Tuning an antibody Fv against a transposase

The target is a transposase, or possibly one domain of it, and the binder is an antibody Fv with a heavy and a light chain.

Target sequence: MTKLLTDDQREQLLANGRESTENPHFDPQPVVKLFTPDAGATWLLSELDSDETAFGLCDLGQGFPELGYVSLAELEGLRGKWGLPIERDLYFRADKPISAYAREARMAGRIVA

Starting binder: VH: QVQLQESGPGLVKPSETLSLTCTVSGSKENKLAVHWVRQPPGKGLEGLGVIFFDGNAYYNSALMSRVTISKDNSKSQVSLKMSSLTAADTAVYYCARLNALFHSDVWGQGTTVTVSS VL: DIQMTQSPSSLSASLGDRVTISCSASQGVDFSLNWYQQKPDGTVKLLIYYNTQLKSGVPSRFSGSGSGTDYTLTISSLQPEDIATYYCQQNYNYQVTFGGGTKLEIK

Predicted starting complex, target first:
Amino acid sequence: MTKLLTDDQREQLLANGRESTENPHFDPQPVVKLFTPDAGATWLLSELDSDETAFGLCDLGQGFPELGYVSLAELEGLRGKWGLPIERDLYFRADKPISAYAREARMAGRIVA
Amino acid sequence: QVQLQESGPGLVKPSETLSLTCTVSGSKENKLAVHWVRQPPGKGLEGLGVIFFDGNAYYNSALMSRVTISKDNSKSQVSLKMSSLTAADTAVYYCARLNALFHSDVWGQGTTVTVSS
Amino acid sequence: DIQMTQSPSSLSASLGDRVTISCSASQGVDFSLNWYQQKPDGTVKLLIYYNTQLKSGVPSRFSGSGSGTDYTLTISSLQPEDIATYYCQQNYNYQVTFGGGTKLEIK
């Protein structure tokens, strides 16, 4: 049904990526939540660069959520136990900056979103 | 695009502290996570620890009392310090980029460290 | 701690052979397993991530499979450039532990 990103989400992620390059204190809200329906992984993405490399909060389901880069192509290729692709959470709405999500996730051992 | 290069002394004495530097160049060099890995002569790869974008570091449990990993974003550098060296610490030391899927997809060439009197 | 046990530790095979390398974890790692190739000159590269996903540019003769504690790297038809040592690595937790390696030589 859904691409990993809508056109509007992609444009917002790219805009955030450009602002982050110009402003080292930039702390955007996440734009999109992605997850593995047949595994325990979740991503909150806040930035995207022209090389299709995203930045965000990454939780592989093992208690160690961390900020980092991930290739969109690698996300699109991921398949879990039942061979299912990554899905986009259609109802996710950010209510705080990504740094706040990261702090909460570290305390909880998982992304809370 | 992203390149990593290890540097440090080739020869160090037992009981001293090893200091290695991983210099990161290329796009977004300050937002990287780095994995330090070593390989003793004739043996396999051994992970030493990882440091993430915001400076959180996690260590191999067997070595964590002797290893410290830190970042200096102003120089695009990641440092490894290892205290109380013995001959068993003789190895090639690598740094590698760790992405958010926790795999190491770009590796440095490695630097050889010999611990000898 | 999660220990990774690779077998065999060394292997000789003929060109064109199907080669299988095993990796066993001391606990389930739920597809969080990677395979690396180290060439004789020391160069290390990622072959397979997340158990089954081929890294871009890796030949399709390489494949990964398995689940739970038991994982396998397969080379469907051995080529001369596949002379290397192969390592599995779990990334299920922060330790990011390697297996002991499998040295592959061609007869």

The target's site spans strands carrying Trp43 and Glu66 to Val70, a loop with Leu60, Gln62 and Phe64, and a helix and loop running from Glu74 to Lys81. Numbering is sequential along each chain, not by an antibody scheme. All structures and binding outcomes here are computed, and none has been measured. Each variant is built on and compared with the best design so far, called the template.

1. What happens to binding with heavy lysine 28 to arginine and light lysine 55 to glutamate? Result: it probably stays level, and the template stands. Heavy Arg28 keeps the salt bridge to target Asp49, adds one to Glu47, and hydrogen bonds to Tyr69 and the Gly17 backbone. Light position 55 trades its salt bridge with target Glu74 for like-charge proximity. The effects may cancel.

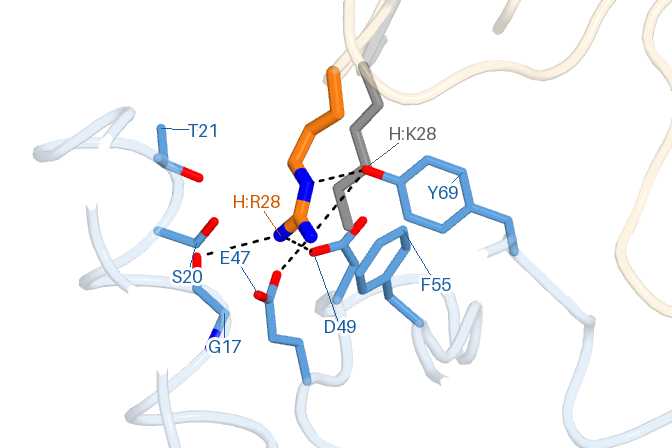
Heavy lysine 28 to arginine near target Glu47, Asp49 and Tyr69, with the old side chain gray, the new one orange and target residues blue. Each close-up shows one of several predicted models, with close polar atoms joined by dashes; the text counts only contacts that most of the models share.

2. Are heavy phenylalanine 52 to tyrosine and heavy asparagine 56 to phenylalanine worth making? Result: probably not, as binding is predicted to fall. Both CDR-H2 positions keep their partners, target Glu66 and Arg106, and Tyr52 also reaches Phe64. But heavy Tyr58 loses its hydrogen bond to Glu66, so the extra bulk may disturb this polar patch.

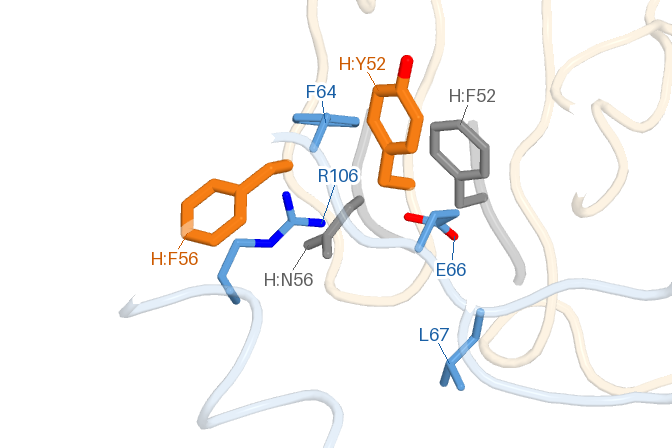
Heavy phenylalanine 52 to tyrosine and asparagine 56 to phenylalanine, with target Phe64, Glu66 and Arg106.

3. Do heavy tyrosine 58 to leucine and heavy phenylalanine 102 to tyrosine do anything to binding? Result: not really, the prediction is neutral and neither is kept. Leu58 still touches target Phe64 but cannot hydrogen bond to Glu66, which heavy Asn56 now does. Tyr102 adds bonds to the backbone of target Cys58 and Phe64, possibly compensating.

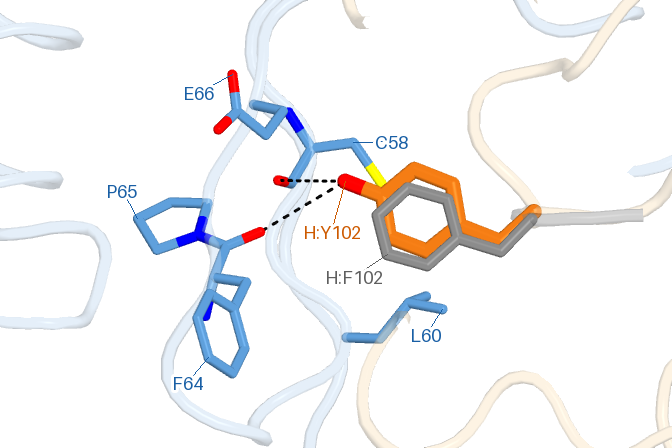
Heavy phenylalanine 102 to tyrosine, with target Cys58, Leu60 and Phe64.

4. Is pairing light asparagine 91 to threonine with light tyrosine 94 to alanine a neutral change? Result: no, it is predicted to be beneficial, and this becomes the template. In CDR-L3, Thr91 grazes target Gln62 and Phe64 where asparagine had no steady contact, while Ala94 meets Phe64 as tyrosine did. Relief of crowding is possible, but the contacts do not explain the gain.

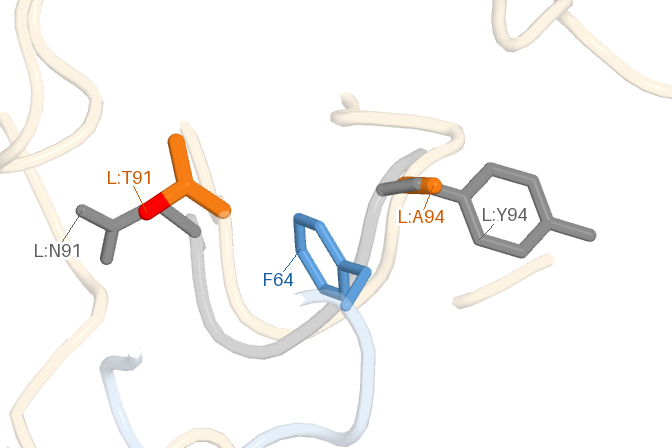
Light tyrosine 94 to alanine and asparagine 91 to threonine beside target Phe64.

5. How does binding respond to heavy lysine 28 to arginine with heavy phenylalanine 102 to leucine? Result: it probably improves, and both carry forward. Arg28 retains the salt bridge to target Asp49 and adds a hydrogen bond to Tyr69. Leu102 covers target Leu60 and Phe64 with less bulk, and heavy Asn56 gains a bond to Glu66. Either replacement could be responsible.

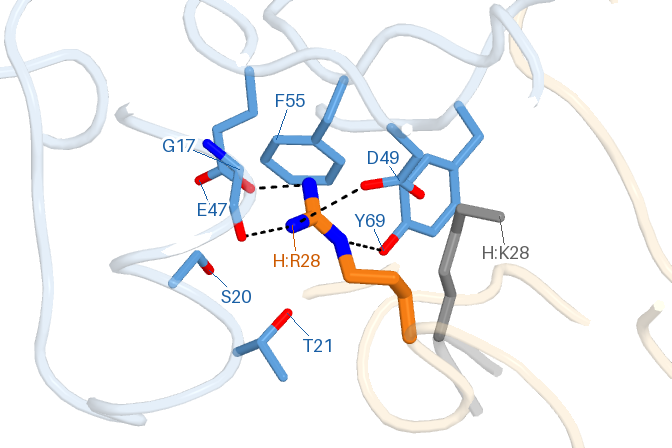
Heavy lysine 28 to arginine, with target Glu47, Asp49 and Tyr69.

6. Is it worth trying heavy phenylalanine 52 to proline with light tyrosine 49 to tryptophan? Result: probably not, since weaker binding is expected. Pro52 still meets target Glu66, and framework residue Trp49 extends from Glu74 to Leu78. However, heavy Asn56 and Asn99 lose their hydrogen bonds to those glutamates, and heavy Leu101 leaves Leu78. The larger ring or rigid proline may displace its neighbors.

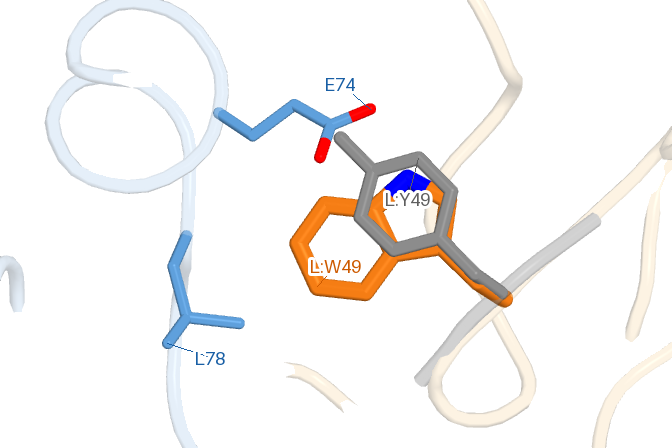
Light tyrosine 49 to tryptophan, with target Glu74 and Leu78.

7. Do heavy leucine 101 to methionine and light tyrosine 92 to histidine affect binding at all? Result: yes, they are predicted to weaken it. Met101 in CDR-H3 keeps leucine's partners, target Trp43, Val70 and Leu78, and His92 stays against Gln62. Light Phe31 loses touch with target Ala39 and Gly80, but the contacts offer no clear cause.

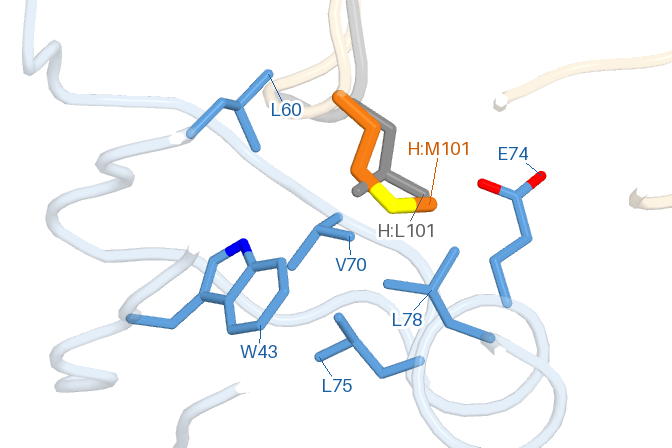
Heavy leucine 101 to methionine among target Trp43, Val70 and Leu78.

8. Is the combination of heavy aspartate 54 to glutamate, light tyrosine 92 to arginine and light asparagine 93 to serine neutral? Result: no, a benefit is predicted, and all three enter the template. The longer Glu54 reaches target Leu67 while keeping the salt bridge to Arg106, though it remains near negative Glu66. Arg92 adds backbone-mediated hydrogen bonds with target Gln62, where tyrosine only rested. Ser93, like asparagine, just brushes Phe64. The new contacts plausibly help, though none is tested alone.

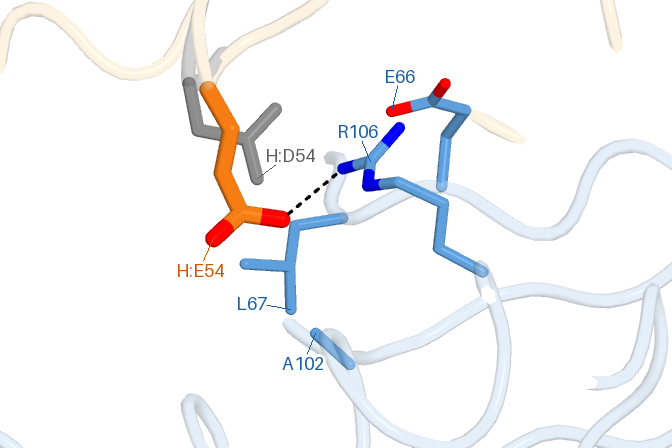
Heavy aspartate 54 to glutamate, with target Glu66, Leu67 and Arg106.

9. What happens with heavy phenylalanine 52 to tyrosine, heavy leucine 102 to phenylalanine and light arginine 92 to glutamine? Result: binding probably deteriorates. Tyr52 keeps the same partners and Phe102 additionally touches target Glu66, but heavy Asn56 and Tyr58 stop hydrogen bonding to that glutamate. Gln92 gives up arginine's bonds to target Gln62. These polar losses may outweigh the added packing.

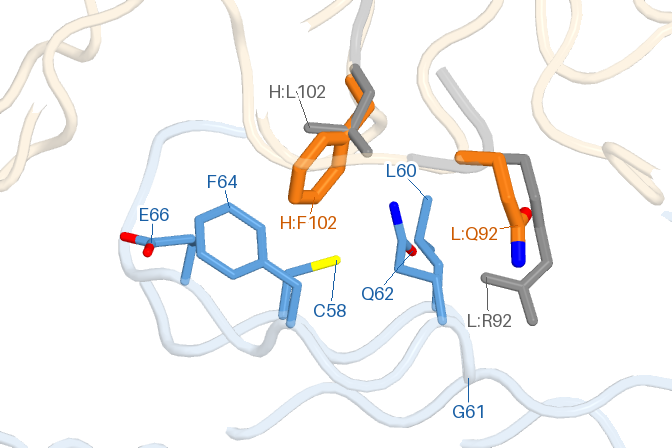
Heavy leucine 102 to phenylalanine and light arginine 92 to glutamine, with target Leu60, Gln62, Phe64 and Glu66.

10. Would light tyrosine 50 to glycine with light arginine 92 to serine pay off? Result: probably not, as a drop in binding is predicted. Glycine removes the CDR-L2 ring lying on target Leu78, and serine is left with only a faint touch on Gln62 and Phe64. Either lost contact could matter.

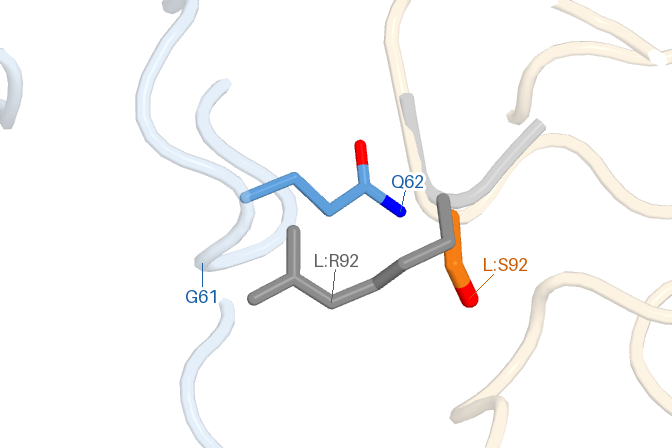
Light arginine 92 to serine, with target Gly61 and Gln62.

11. Do heavy glutamate 29 to aspartate and heavy leucine 101 to aspartate change binding? Result: yes, they are expected to weaken it. Position 29 goes from no steady contact to grazing target Tyr69. Asp101 abandons target Trp43, Val70 and Leu78 and sits near Glu74, which loses its bond to heavy Asn99. A negative charge in a greasy patch beside another acid is the likely problem.

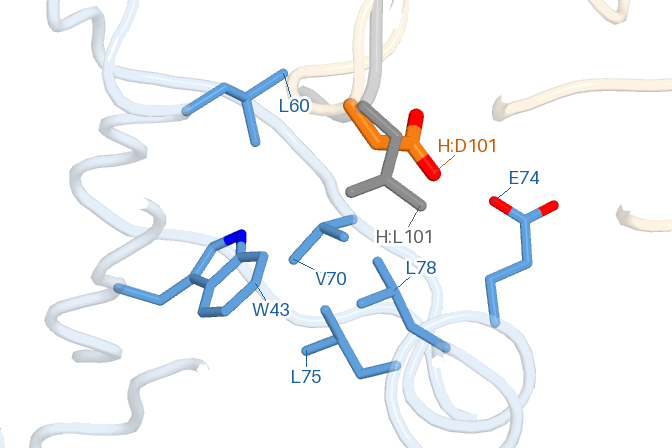
Heavy leucine 101 to aspartate, with target Trp43, Val70, Glu74 and Leu78.

12. Are heavy glutamate 29 to glutamine, lysine 31 to valine and asparagine 56 to glutamine neutral together? Result: yes, by prediction, so the template stays. Position 29 remains out of contact. Val31 in CDR-H1 forfeits the salt bridge to target Glu47, the hydrogen bond to Ser20 and most packing. Gln56 rests on target Arg106 without asparagine's bonds to it and Glu66. The contacts do not explain why these losses are tolerated.

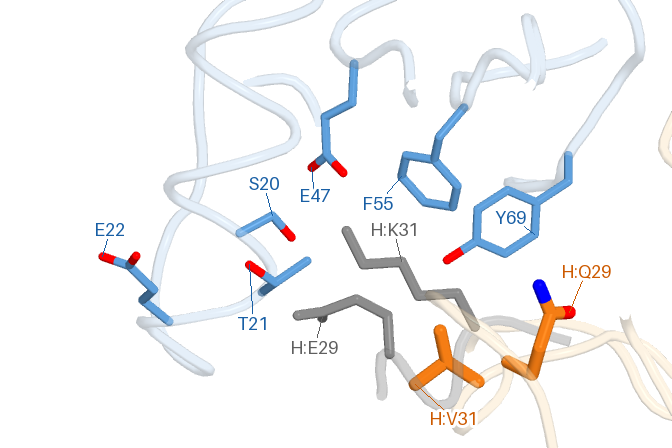
Heavy lysine 31 to valine and glutamate 29 to glutamine, with target Ser20, Glu47, Phe55 and Tyr69.

13. What becomes of binding with heavy asparagine 99 to valine and light tyrosine 50 to phenylalanine? Result: it probably holds level, and neither is kept. Val99 drops the hydrogen bond to target Glu74, while Phe50 covers Leu78 as tyrosine did. That bond and the tyrosine hydroxyl both appear dispensable.

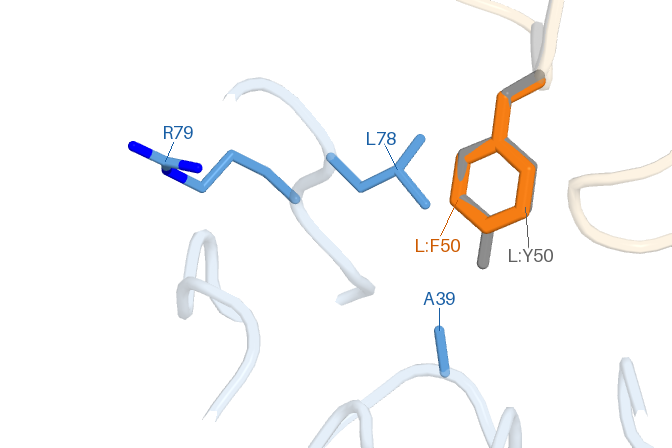
Light tyrosine 50 to phenylalanine, with target Leu78 and Arg79.

14. Are heavy phenylalanine 52 to leucine and light tyrosine 50 to glutamate worthwhile? Result: probably not, as binding is predicted to fall sharply. Leu52 no longer reaches target Phe64, heavy Phe53 leaves Phe55, and heavy Tyr58 loses its bond to Glu66. Glu50 still touches target Leu78, but puts a charge against a hydrophobic side chain. Losing either ring could contribute.

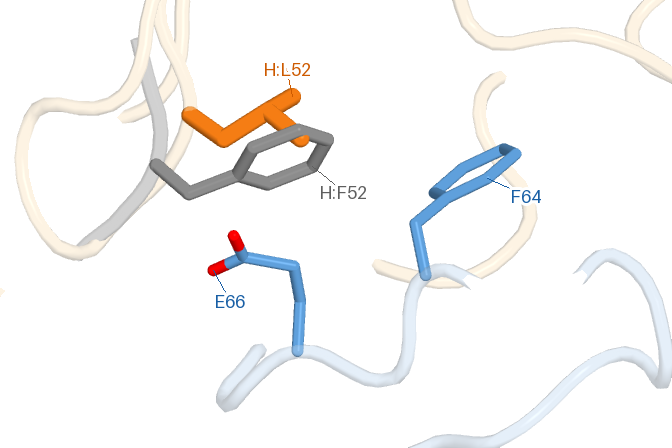
Heavy phenylalanine 52 to leucine, with target Phe64 and Glu66.

15. Do heavy glutamate 29 to asparagine and heavy leucine 101 to phenylalanine make any difference? Result: yes, modelled binding weakens. Position 29 again makes no steady contact. Phe101 keeps leucine's partners and adds target Glu74 and Leu75, so the ring may reach more residues while fitting less well.

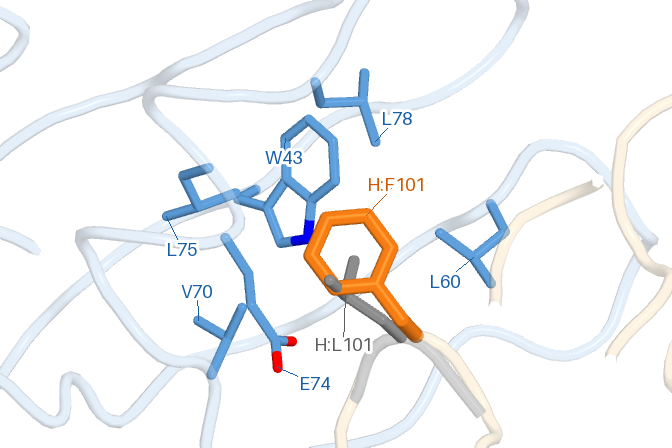
Heavy leucine 101 to phenylalanine, with target Trp43, Val70, Glu74, Leu75 and Leu78.

The best design is variant 8, predicted to bind far better than the start, with a confidently modelled interface. It carries heavy Arg28, Glu54 and Leu102, and light Thr91, Arg92, Ser93 and Ala94.

Final binder: VH: QVQLQESGPGLVKPSETLSLTCTVSGSRENKLAVHWVRQPPGKGLEGLGVIFFEGNAYYNSALMSRVTISKDNSKSQVSLKMSSLTAADTAVYYCARLNALLHSDVWGQGTTVTVSS VL: DIQMTQSPSSLSASLGDRVTISCSASQGVDFSLNWYQQKPDGTVKLLIYYNTQLKSGVPSRFSGSGSGTDYTLTISSLQPEDIATYYCQQTRSAQVTFGGGTKLEIK

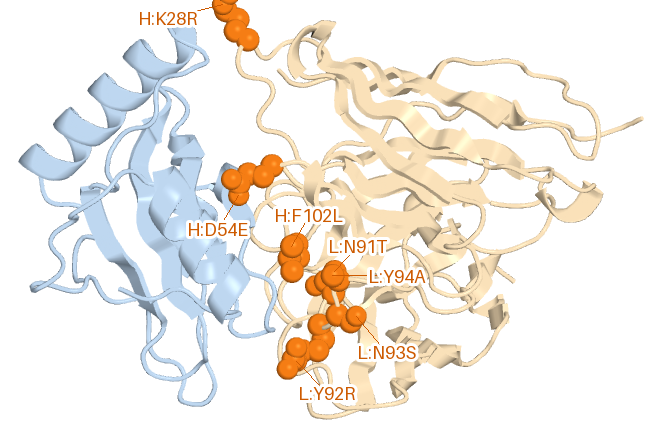
The final complex, with the target pale blue, the binder pale orange and side chains that differ from the start as orange spheres.

What does this target want? Since replacements always came in groups, each preference is an inference. The predictions favor a hydrophobic CDR-H3, with heavy Leu101 against target Trp43, Val70 and Leu78, and heavy Leu102 against Leu60 and Phe64. Around it they favor phenylalanine at heavy 52, an aromatic ring at light 50, glutamate at heavy 54 facing target Arg106, light Arg92 bonding with Gln62, and small residues at light 91 and 94.

Heavy Arg28 has no listed contact in the final model, and the polar contacts of heavy 31 and 99 seem negotiable. The predictions argue against swapping heavy Phe52 or Leu101, stripping the ring from light 50, or putting an acid in the hydrophobic patch around target Leu78.